Researcher: The target is a CHAP domain-containing protein from Lacihabitans soyangensis: MLSDSRVAVIEVAKKDVGLIEGKSNTGFTQKYAQRWNEAHPKGKLALNSAYCGLAVWYWYRGAGLDPNISFSPRALNWKTNCVKPVSFFGLTIKDIEGIPMASAVVYKNSWGNHVGLFEKAIMADIYTYEGNTSSARSVTKYPSRKEGVFYLKTSVNNKDLKPIYYCDCIKQSKAI

The starting nanobody, numbered sequentially along its chain, is: EVQLVESGGGLVQAGGSLRLSCVASGITLSNDILAWYRQPPGNERDWVATIIDSGTYYADSVKGRFTVSRDNAKNTLYLQMNSLEPEDTATYYCWDFDQYIWGQGTLVTVSS

Predicted complex (target, then binder):
């Protein structure tokens, strides 16, 4: 059964789809670091910080949940601070389609890691809400490439941005 | 000044009903993500319910018994609590995510 918490996290993320960032992570997407700083007064981030992990954290917070990724919202921390991380290596299509809604998906690319919020999978394609990324993978077509917050489709076999782990963060979350 | 003020708490017998109100001043609630939390005596705070636009979402322990709603004309968030159980005894807080503010709470005591 789909929990209301999982749906609530997704619904928070949906409100942000289409937010376009300014140069160097400026503009409306600075709200992610701002909200982090209000919750972590001793570990404040620059408002133009990279925000893919902050966005997933923010969406959890909007649903009233602390996903327990303390220290830093860096993308890889969604795996290293996960109580029970699951590798994508060797997953079948059935396994991928069974990934819980609102899981964090950690990616690897040539520069490091990225993270998004899992909604669903159809075959080997995962559908996610992600910030600090381009519209290139967006389900909604944009007339030109944008940077910001989007709803995206990614093949698990994508060689340039490979899903490597997921974390069912709902199961380790506490009320805020 | 910006405030959220909860009311409607009190003592009720098991099986009874209460309606909690959270009135906002200094802000408008109409498009905000709003929630109810509760803190049982001696325990951690728990999520109860969230309203996002017209959608409502509930903790498993209250689903089917509690209803969250919003009256934009009165700038008020409500929690209708039916079929109350002693385990529902707590201080109930409203929360506005967009403004990042909490109310001061209203105590609900459910006697067996």
């Amino acid at each position: 059964m789909l929990s209301d918490s999982r749906v609530a996290v997704i619904e928070v993320a949906k409100k942000d789809v289409g937010l376009i960032e300014g140069k160097s992570n400026t503009g409306f997407t600075q709200k992610y670091a701002q909200r982090w700083n209000e919750a972590h007064p001793k570990g404040k981030l620059a408002l133009n910080s990279a925000y893919c992990g902050l966005a997933v954290w923010y969406w959890y917070r909007g649903a009233g949940l602390d996903p327990n990724i303390s220290f830093s919202p860096r993308a890889l921390n969604w795996k290293t601070n996960c109580v029970k991380p699951v590798s994508f290596f060797g997953l079948t299509i059935k396994d991928i389609e069974g990934i819980p809604m609102a899981s964090a998906v950690v990616y690897k690319n040539s520069w490091g890691n990225h993270v998004g919020l899992f909604e669903k999978a159809i075959m080997a394609d995962i559908y996610t809400y992600e910030g600090n990324t381009s519209s290139a993978r967006s389900v909604t077509k944009y007339p030109s490439r944008k940077e910001g917050v989007f709803y995206l489709k990614t093949s698990v076999n994508n060689k340039d941005l490979k899903p490597i782990y997921y974390c069912d963060c709902i199961k380790q979350s506490k009320a805020i | 000044e910006v405030q959220l003020v909860e009311s409607g708490g009190g003592l009720v017998q098991a099986g009874g009903s209460l309606r909690l109100s959270c009135v906002a001043s200094g802000i408008t609630l109409s498009n905000d993500i709003l929630a109810w939390y509760r803190q049982p005596p001696g325990n951690e705070r728990d999520w109860v319910a969230t309203i996002i636009d017209s959608g409502t979402y509930y903790a498993d322990s209250v689903k089917g018994r509690f209803t969250v709603s919003r009256d934009n004309a009165k700038n008020t968030l409500y929690l209708q609590m039916n079929s109350l159980e002693p385990e529902d005894t707590a201080t109930y807080y409203c929360w506005d995510f967009d403004q990042y503010i909490w109310g001061q709470g209203t105590l609900v005591t459910v006697s067996s």

Modeller: Every structure and binding outcome here comes from computation rather than experiment.

Researcher: Binder Tyr57, in CDR2, lies against target Asp4, Val7 and Ala8. What does Tyr57Val do?

Modeller: The variant ranks far lower than the starting design, and no reliable complex emerges. Valine is probably too short to cover the stretch of helix that the ring spans.

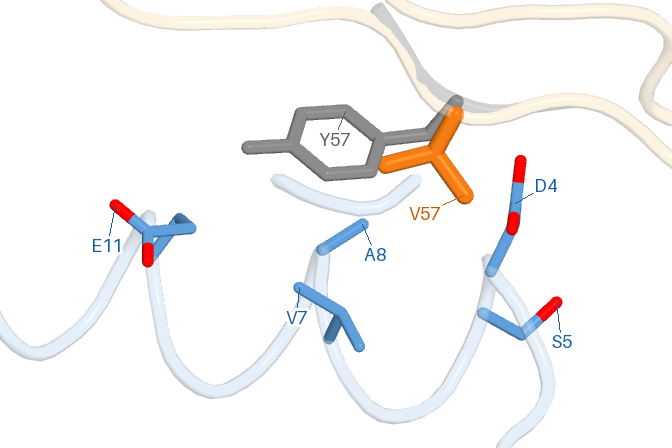
Tyr57Val is overlaid on the earlier pose, with the old side chain gray, the new one orange, and target residues including Asp4, Val7 and Ala8 blue. Throughout, dashed lines are the polar contacts of just the one model drawn; the text goes by what most predictions agree on, which may be fewer bonds.

Researcher: What about Tyr57Ile, against the same three residues?

Modeller: It is a much poorer predicted binder, also without a dependable pose. One more carbon apparently cannot make a branched side chain stand in for a flat ring.

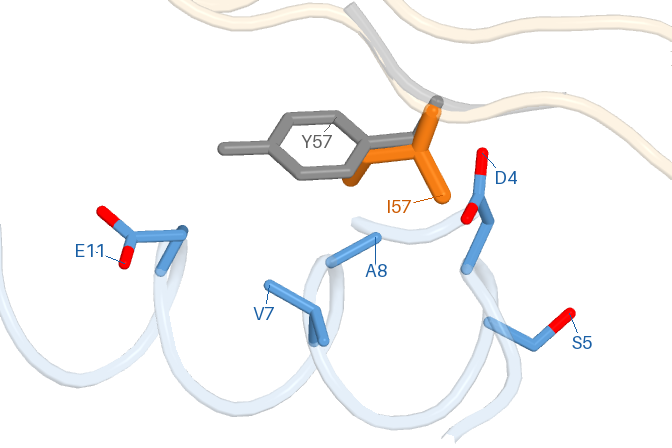
Tyr57Ile is overlaid on the earlier pose beside target Asp4, Val7 and Ala8.

Researcher: And Tyr57Arg, which puts a positive charge near target Asp4?

Modeller: It underperforms badly in silico, and its placement is uncertain. Length and a complementary charge seem not to replace tyrosine's packing.

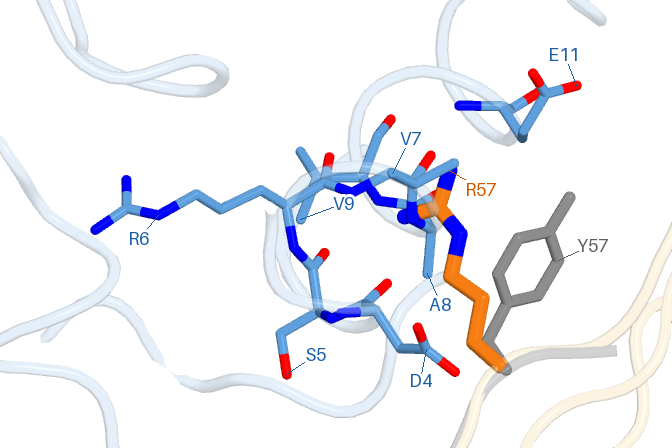
Tyr57Arg is overlaid on the earlier pose near target Asp4, Val7, Ala8 and Glu11.

Researcher: In CDR3, Phe97 touches target Tyr58, Arg61 and Gly62, and its backbone hydrogen-bonds to target Arg35. How does Phe97Trp fare?

Modeller: It ranks higher and becomes the running best. Tryptophan keeps those contacts and also rests against Arg35, so the larger ring may fill this site better. Two hydrogen bonds disappear elsewhere, from binder Tyr37 to the target Gly64 backbone and from binder Tyr100 to target Arg61.

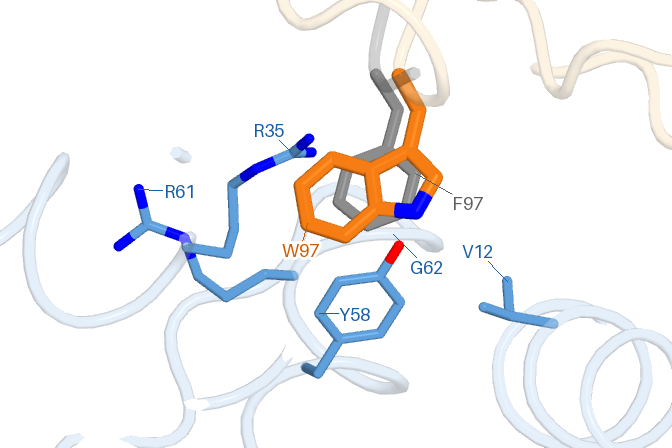
Phe97Trp is shown with target Arg35, Tyr58, Arg61 and Gly62.

Researcher: Asp53, in CDR2, forms a salt bridge with target Lys15. What happens with Asp53Glu?

Modeller: It is expected to reduce affinity sharply, and the binder finds no convincing position. The charge is unchanged, so the extra length is the likely problem.

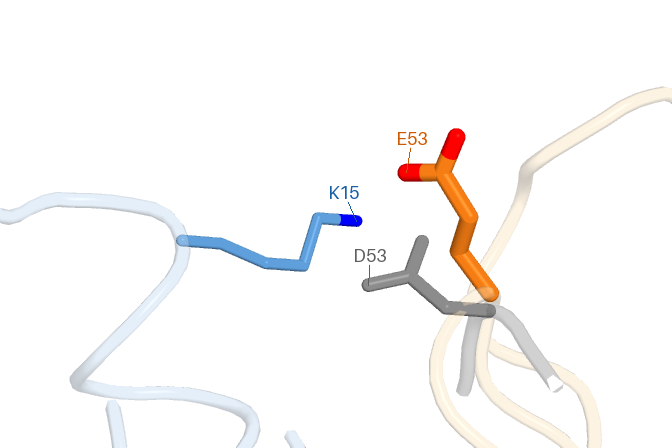
Asp53Glu is shown with target Lys15.

Researcher: Its neighbour Ile52 sits against target Ala8 and Glu11. What does Ile52Trp give?

Modeller: A far poorer predicted binder, with no trustworthy pose. There may be too little room against the helix for an indole ring.

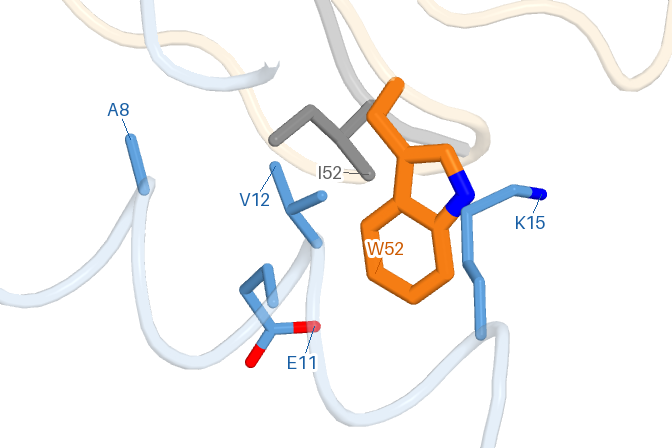
Ile52Trp is overlaid on the earlier pose beside target Ala8, Glu11, Val12 and Lys15.

Researcher: Thr50, also in CDR2, only grazes target Ala63. What about Thr50Val?

Modeller: This substitution is predicted to stabilize the complex and joins Trp97 in the running best. Valine makes only light contact with target Ala8 and Ala63. Elsewhere, binder Tyr37 regains its bond to target Gly64 and touches Ala175, while binder Glu44 forms a salt bridge with target Lys174. Swapping a hydroxyl for a methyl plausibly suits the two alanines, though the benefit may be indirect.

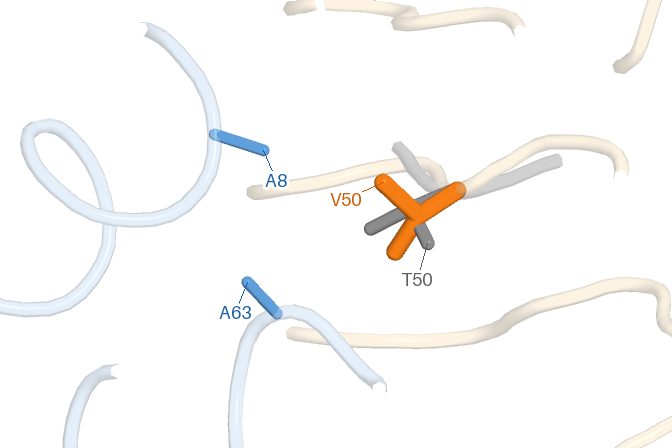
Thr50Val is shown with target Ala8 and Ala63.

Researcher: In this design, CDR3's Tyr100 touches target Arg35 and again hydrogen-bonds to Arg61, while binder Trp97 contacts target Arg35, Tyr58, Arg61 and Gly62. How does Trp97Phe/Tyr100Arg compare?

Modeller: It ranks far below the running best and cannot be placed reliably. The new arginine may be repelled by the two target arginines, but this variant cannot separate the substitutions.

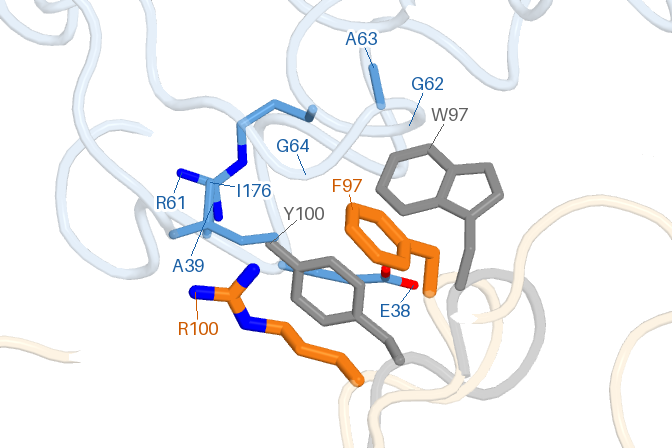
Trp97Phe/Tyr100Arg is overlaid on the earlier pose near target Glu38, Arg61 and Gly62.

Researcher: What does Asp53Asn do, at the salt bridge with target Lys15?

Modeller: It ranks about level, so Asp53 stays. Asparagine hydrogen-bonds to Lys15 and lies against it. Taken with the glutamate result, this suggests that a short polar side chain matters more than the charge.

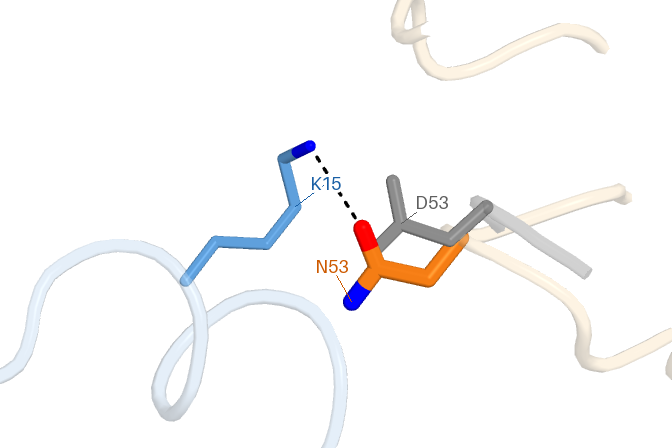
Asp53Asn is shown with target Lys15.

Researcher: And Trp97Phe alone, at the site formed by target Arg35, Tyr58, Arg61 and Gly62?

Modeller: It underperforms in silico, so Trp97 stays. Phenylalanine touches the same residues and keeps the backbone bond, so the contacts do not explain the drop, though a smaller ring may bury less surface. The loss is milder than with the pair, suggesting that Arg100 added to that one.

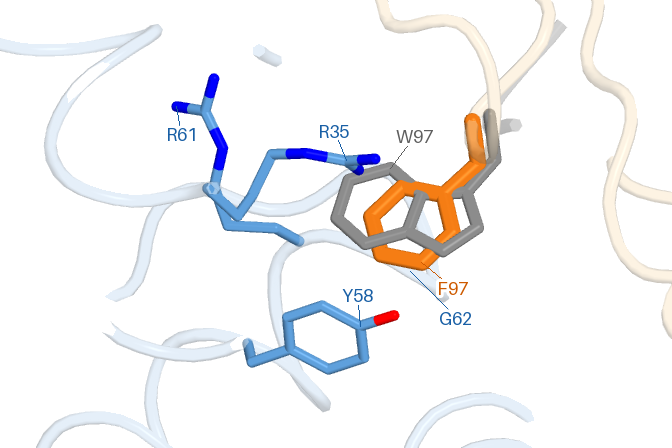
Trp97Phe is shown with target Arg35, Tyr58, Arg61 and Gly62.

Researcher: Trp95, in CDR3, rests on the target's terminal Ile176. What is the effect of Trp95Ile?

Modeller: It is predicted to destabilize the complex severely, leaving no clear binding arrangement. Isoleucine is still hydrophobic but probably lacks the reach and breadth of the indole.

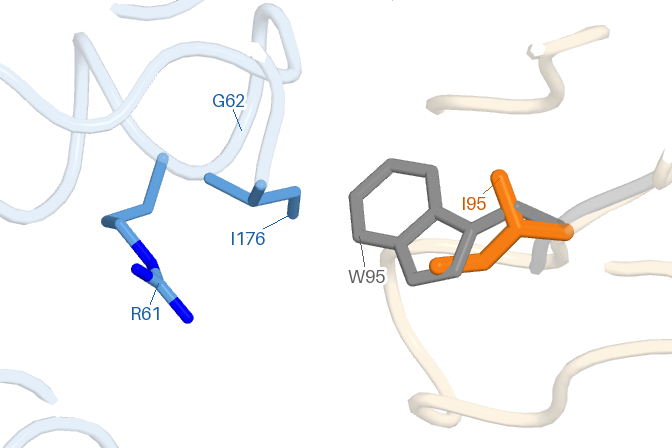
Trp95Ile is overlaid on the earlier pose near target Arg61, Gly62 and Ile176.

Researcher: Binder Tyr57 still meets target Asp4, Val7 and Ala8. How does Tyr57Val behave with Val50 and Trp97 present?

Modeller: Again it ranks far lower, without a credible pose. The gains elsewhere do not appear to make this ring dispensable.

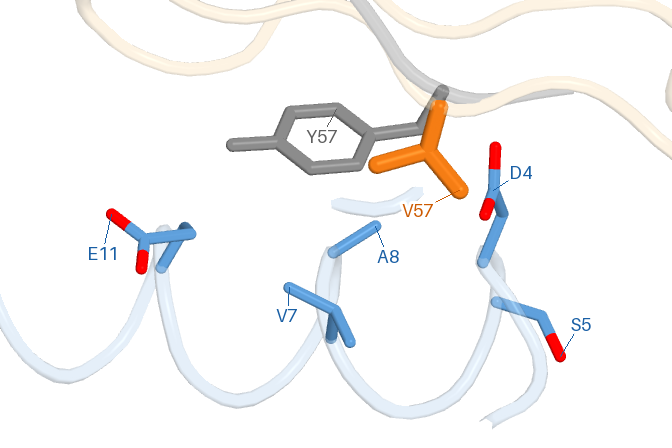
Tyr57Val is overlaid on the earlier pose beside target Asp4, Val7 and Ala8.

Researcher: What about Tyr100Gln, where the tyrosine touches target Arg35 and hydrogen-bonds to Arg61?

Modeller: It outperforms the running best in silico and is carried forward. Glutamine keeps the Arg35 contact but loses the Arg61 bond, so the contacts offer no clear reason for the gain. A smaller, neutral side chain may sit more easily beside these arginines.

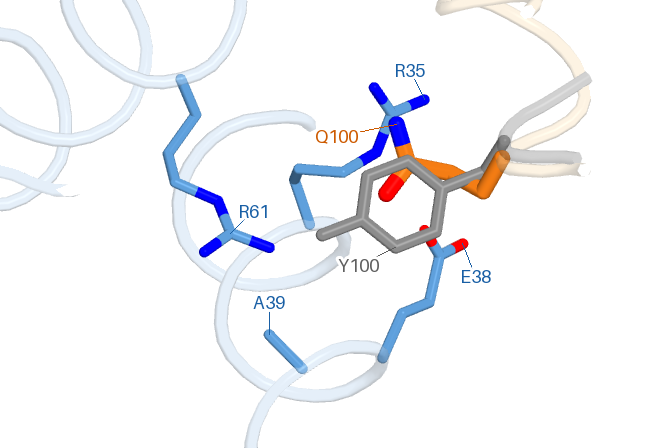
Tyr100Gln is shown with target Arg35, Glu38, Ala39 and Arg61.

Researcher: Ile33, in CDR1, now lies against target Val12 and Gly62, and Thr56, in CDR2, just brushes target Asp4. What does Ile33Val/Thr56Ser do?

Modeller: The pair is expected to reduce affinity greatly, and the modelled pose is unreliable. Each substitution removes a methyl group. Looser packing at position 33 is a plausible cause, but neither change is tested alone.

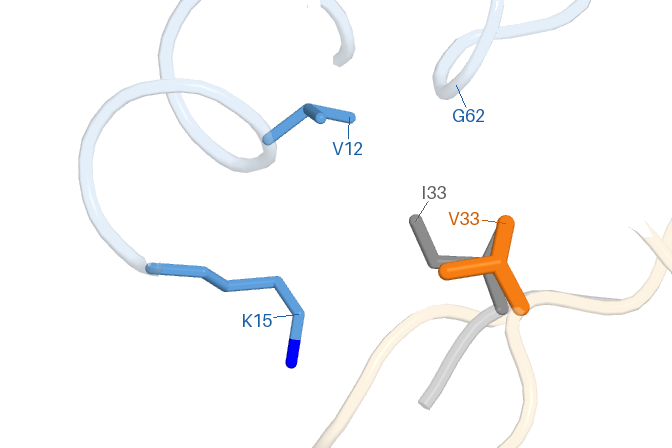
Ile33Val is overlaid on the earlier pose near target Val12, Lys15 and Gly62.

Researcher: The binder's own Tyr58, in CDR2, hydrogen-bonds through its backbone to target Asp4, and Asp98, in CDR3, scarcely reaches target Arg35. How does Tyr58Lys/Asp98Ser fare?

Modeller: It is a better predicted binder, and both substitutions enter the running best. Lys58 keeps the backbone bond, Ser98 makes one to Arg35, and binder Trp95 gains contact with target Gly64. Binder Asp32 loses its packing and salt bridge with target Lys15, and binder Trp47 no longer touches target Asp4. Serine may let CDR3 settle closer, but the credit cannot be assigned to either substitution.

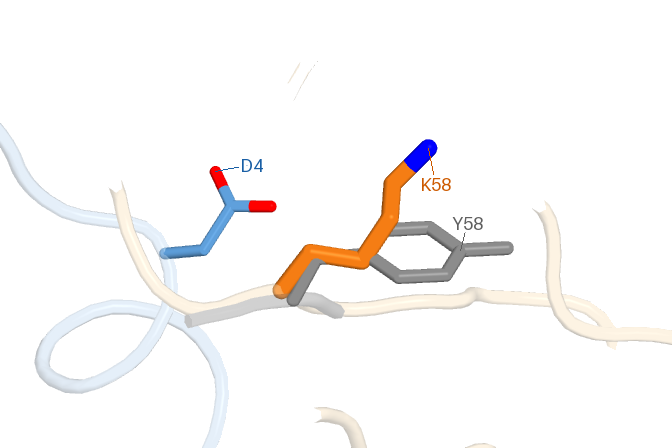
Binder Tyr58Lys is shown with target Asp4.

Researcher: With binder Trp95 now touching target Gly64 as well as Ile176, what does Trp95Ile give?

Modeller: It underperforms heavily in silico, once more with no settled pose. In both backgrounds, the broad ring seems to supply packing that isoleucine cannot.

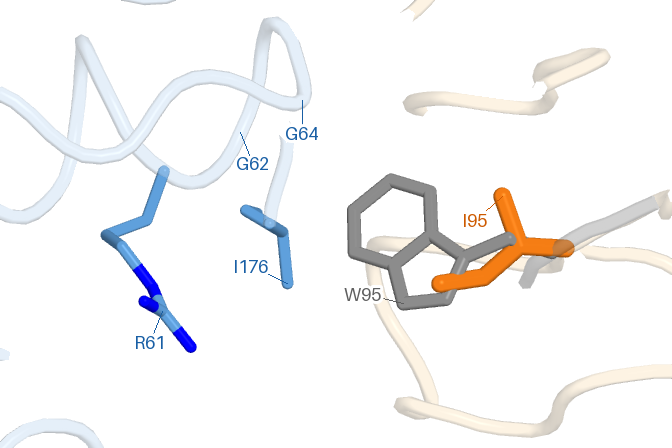
Trp95Ile is overlaid on the earlier pose near target Gly64 and Ile176.

Researcher: And Trp97Ile, where the ring meets target Arg35, Tyr58, Arg61 and Gly62?

Modeller: That is predicted to destabilize the complex strongly, and no dependable contacts can be read from it. The order of tryptophan, then phenylalanine, then isoleucine suggests that this site rewards a large, flat aromatic surface.

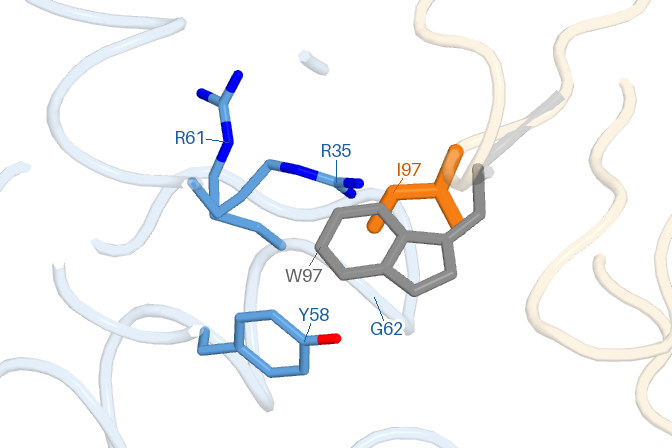
Trp97Ile is overlaid on the earlier pose among target Arg35, Tyr58, Arg61 and Gly62.

Researcher: Binder Tyr57 now touches target Glu11 along with Asp4, Val7 and Ala8. What happens with Tyr57Gln?

Modeller: The variant ranks far lower, and its position on the target is unresolved. Branched, charged and neutral polar replacements all fare poorly, which points to the ring, although its role is not separated from that of the hydroxyl.

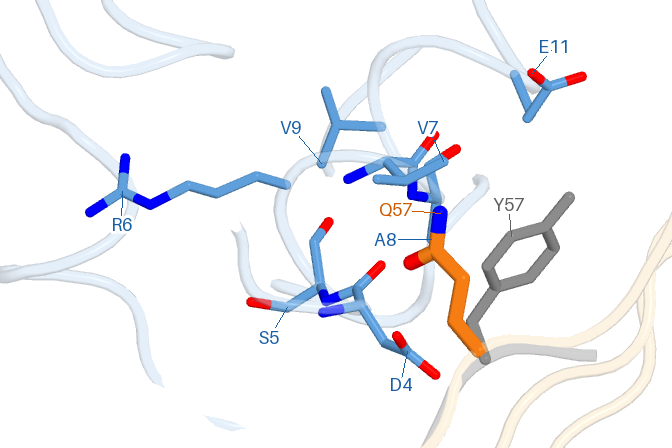
Tyr57Gln is overlaid on the earlier pose beside target Asp4, Val7, Ala8 and Glu11.

Researcher: Which design is best overall?

Modeller: The one carrying Thr50Val/Tyr58Lys/Phe97Trp/Asp98Ser/Tyr100Gln. It ranks far higher than the start, and its interface is predicted with confidence. Its sequence is: EVQLVESGGGLVQAGGSLRLSCVASGITLSNDILAWYRQPPGNERDWVAVIIDSGTYKADSVKGRFTVSRDNAKNTLYLQMNSLEPEDTATYYCWDWSQQIWGQGTLVTVSS

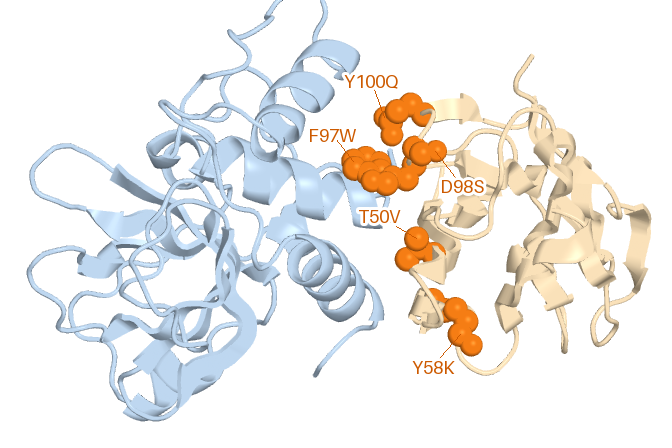
The whole final complex is shown with the target pale blue, the binder pale orange, and the side chains that differ from the start as orange spheres.

Researcher: What does this target want from a binder?

Modeller: The predictions favor three aromatic anchors on the binder: Tyr57 along the target helix from Asp4 to Glu11, Trp95 against target Gly64 and Ile176, and Trp97 against target Arg35, Tyr58, Arg61 and Gly62.

Around these, they favor modest hydrophobic side chains at binder positions 50 and 52, a short polar one at 53 facing target Lys15, and neutral glutamine at 100. Lys58 and Ser98 are favored as a pair, and both bond through their backbones. The binder's framework also takes part, with Tyr37, Arg45, Trp47 and Trp102 meeting the target's Gly64 loop and C-terminal end, and binder Lys63 pairing with target Asp4, though none of these is varied.

The predictions argue against non-aromatic replacements for the anchors, tryptophan at 52 and the longer glutamate at 53. With less certainty, because the evidence comes from paired substitutions, they also disfavor arginine at 100 and trimming positions 33 and 56 together.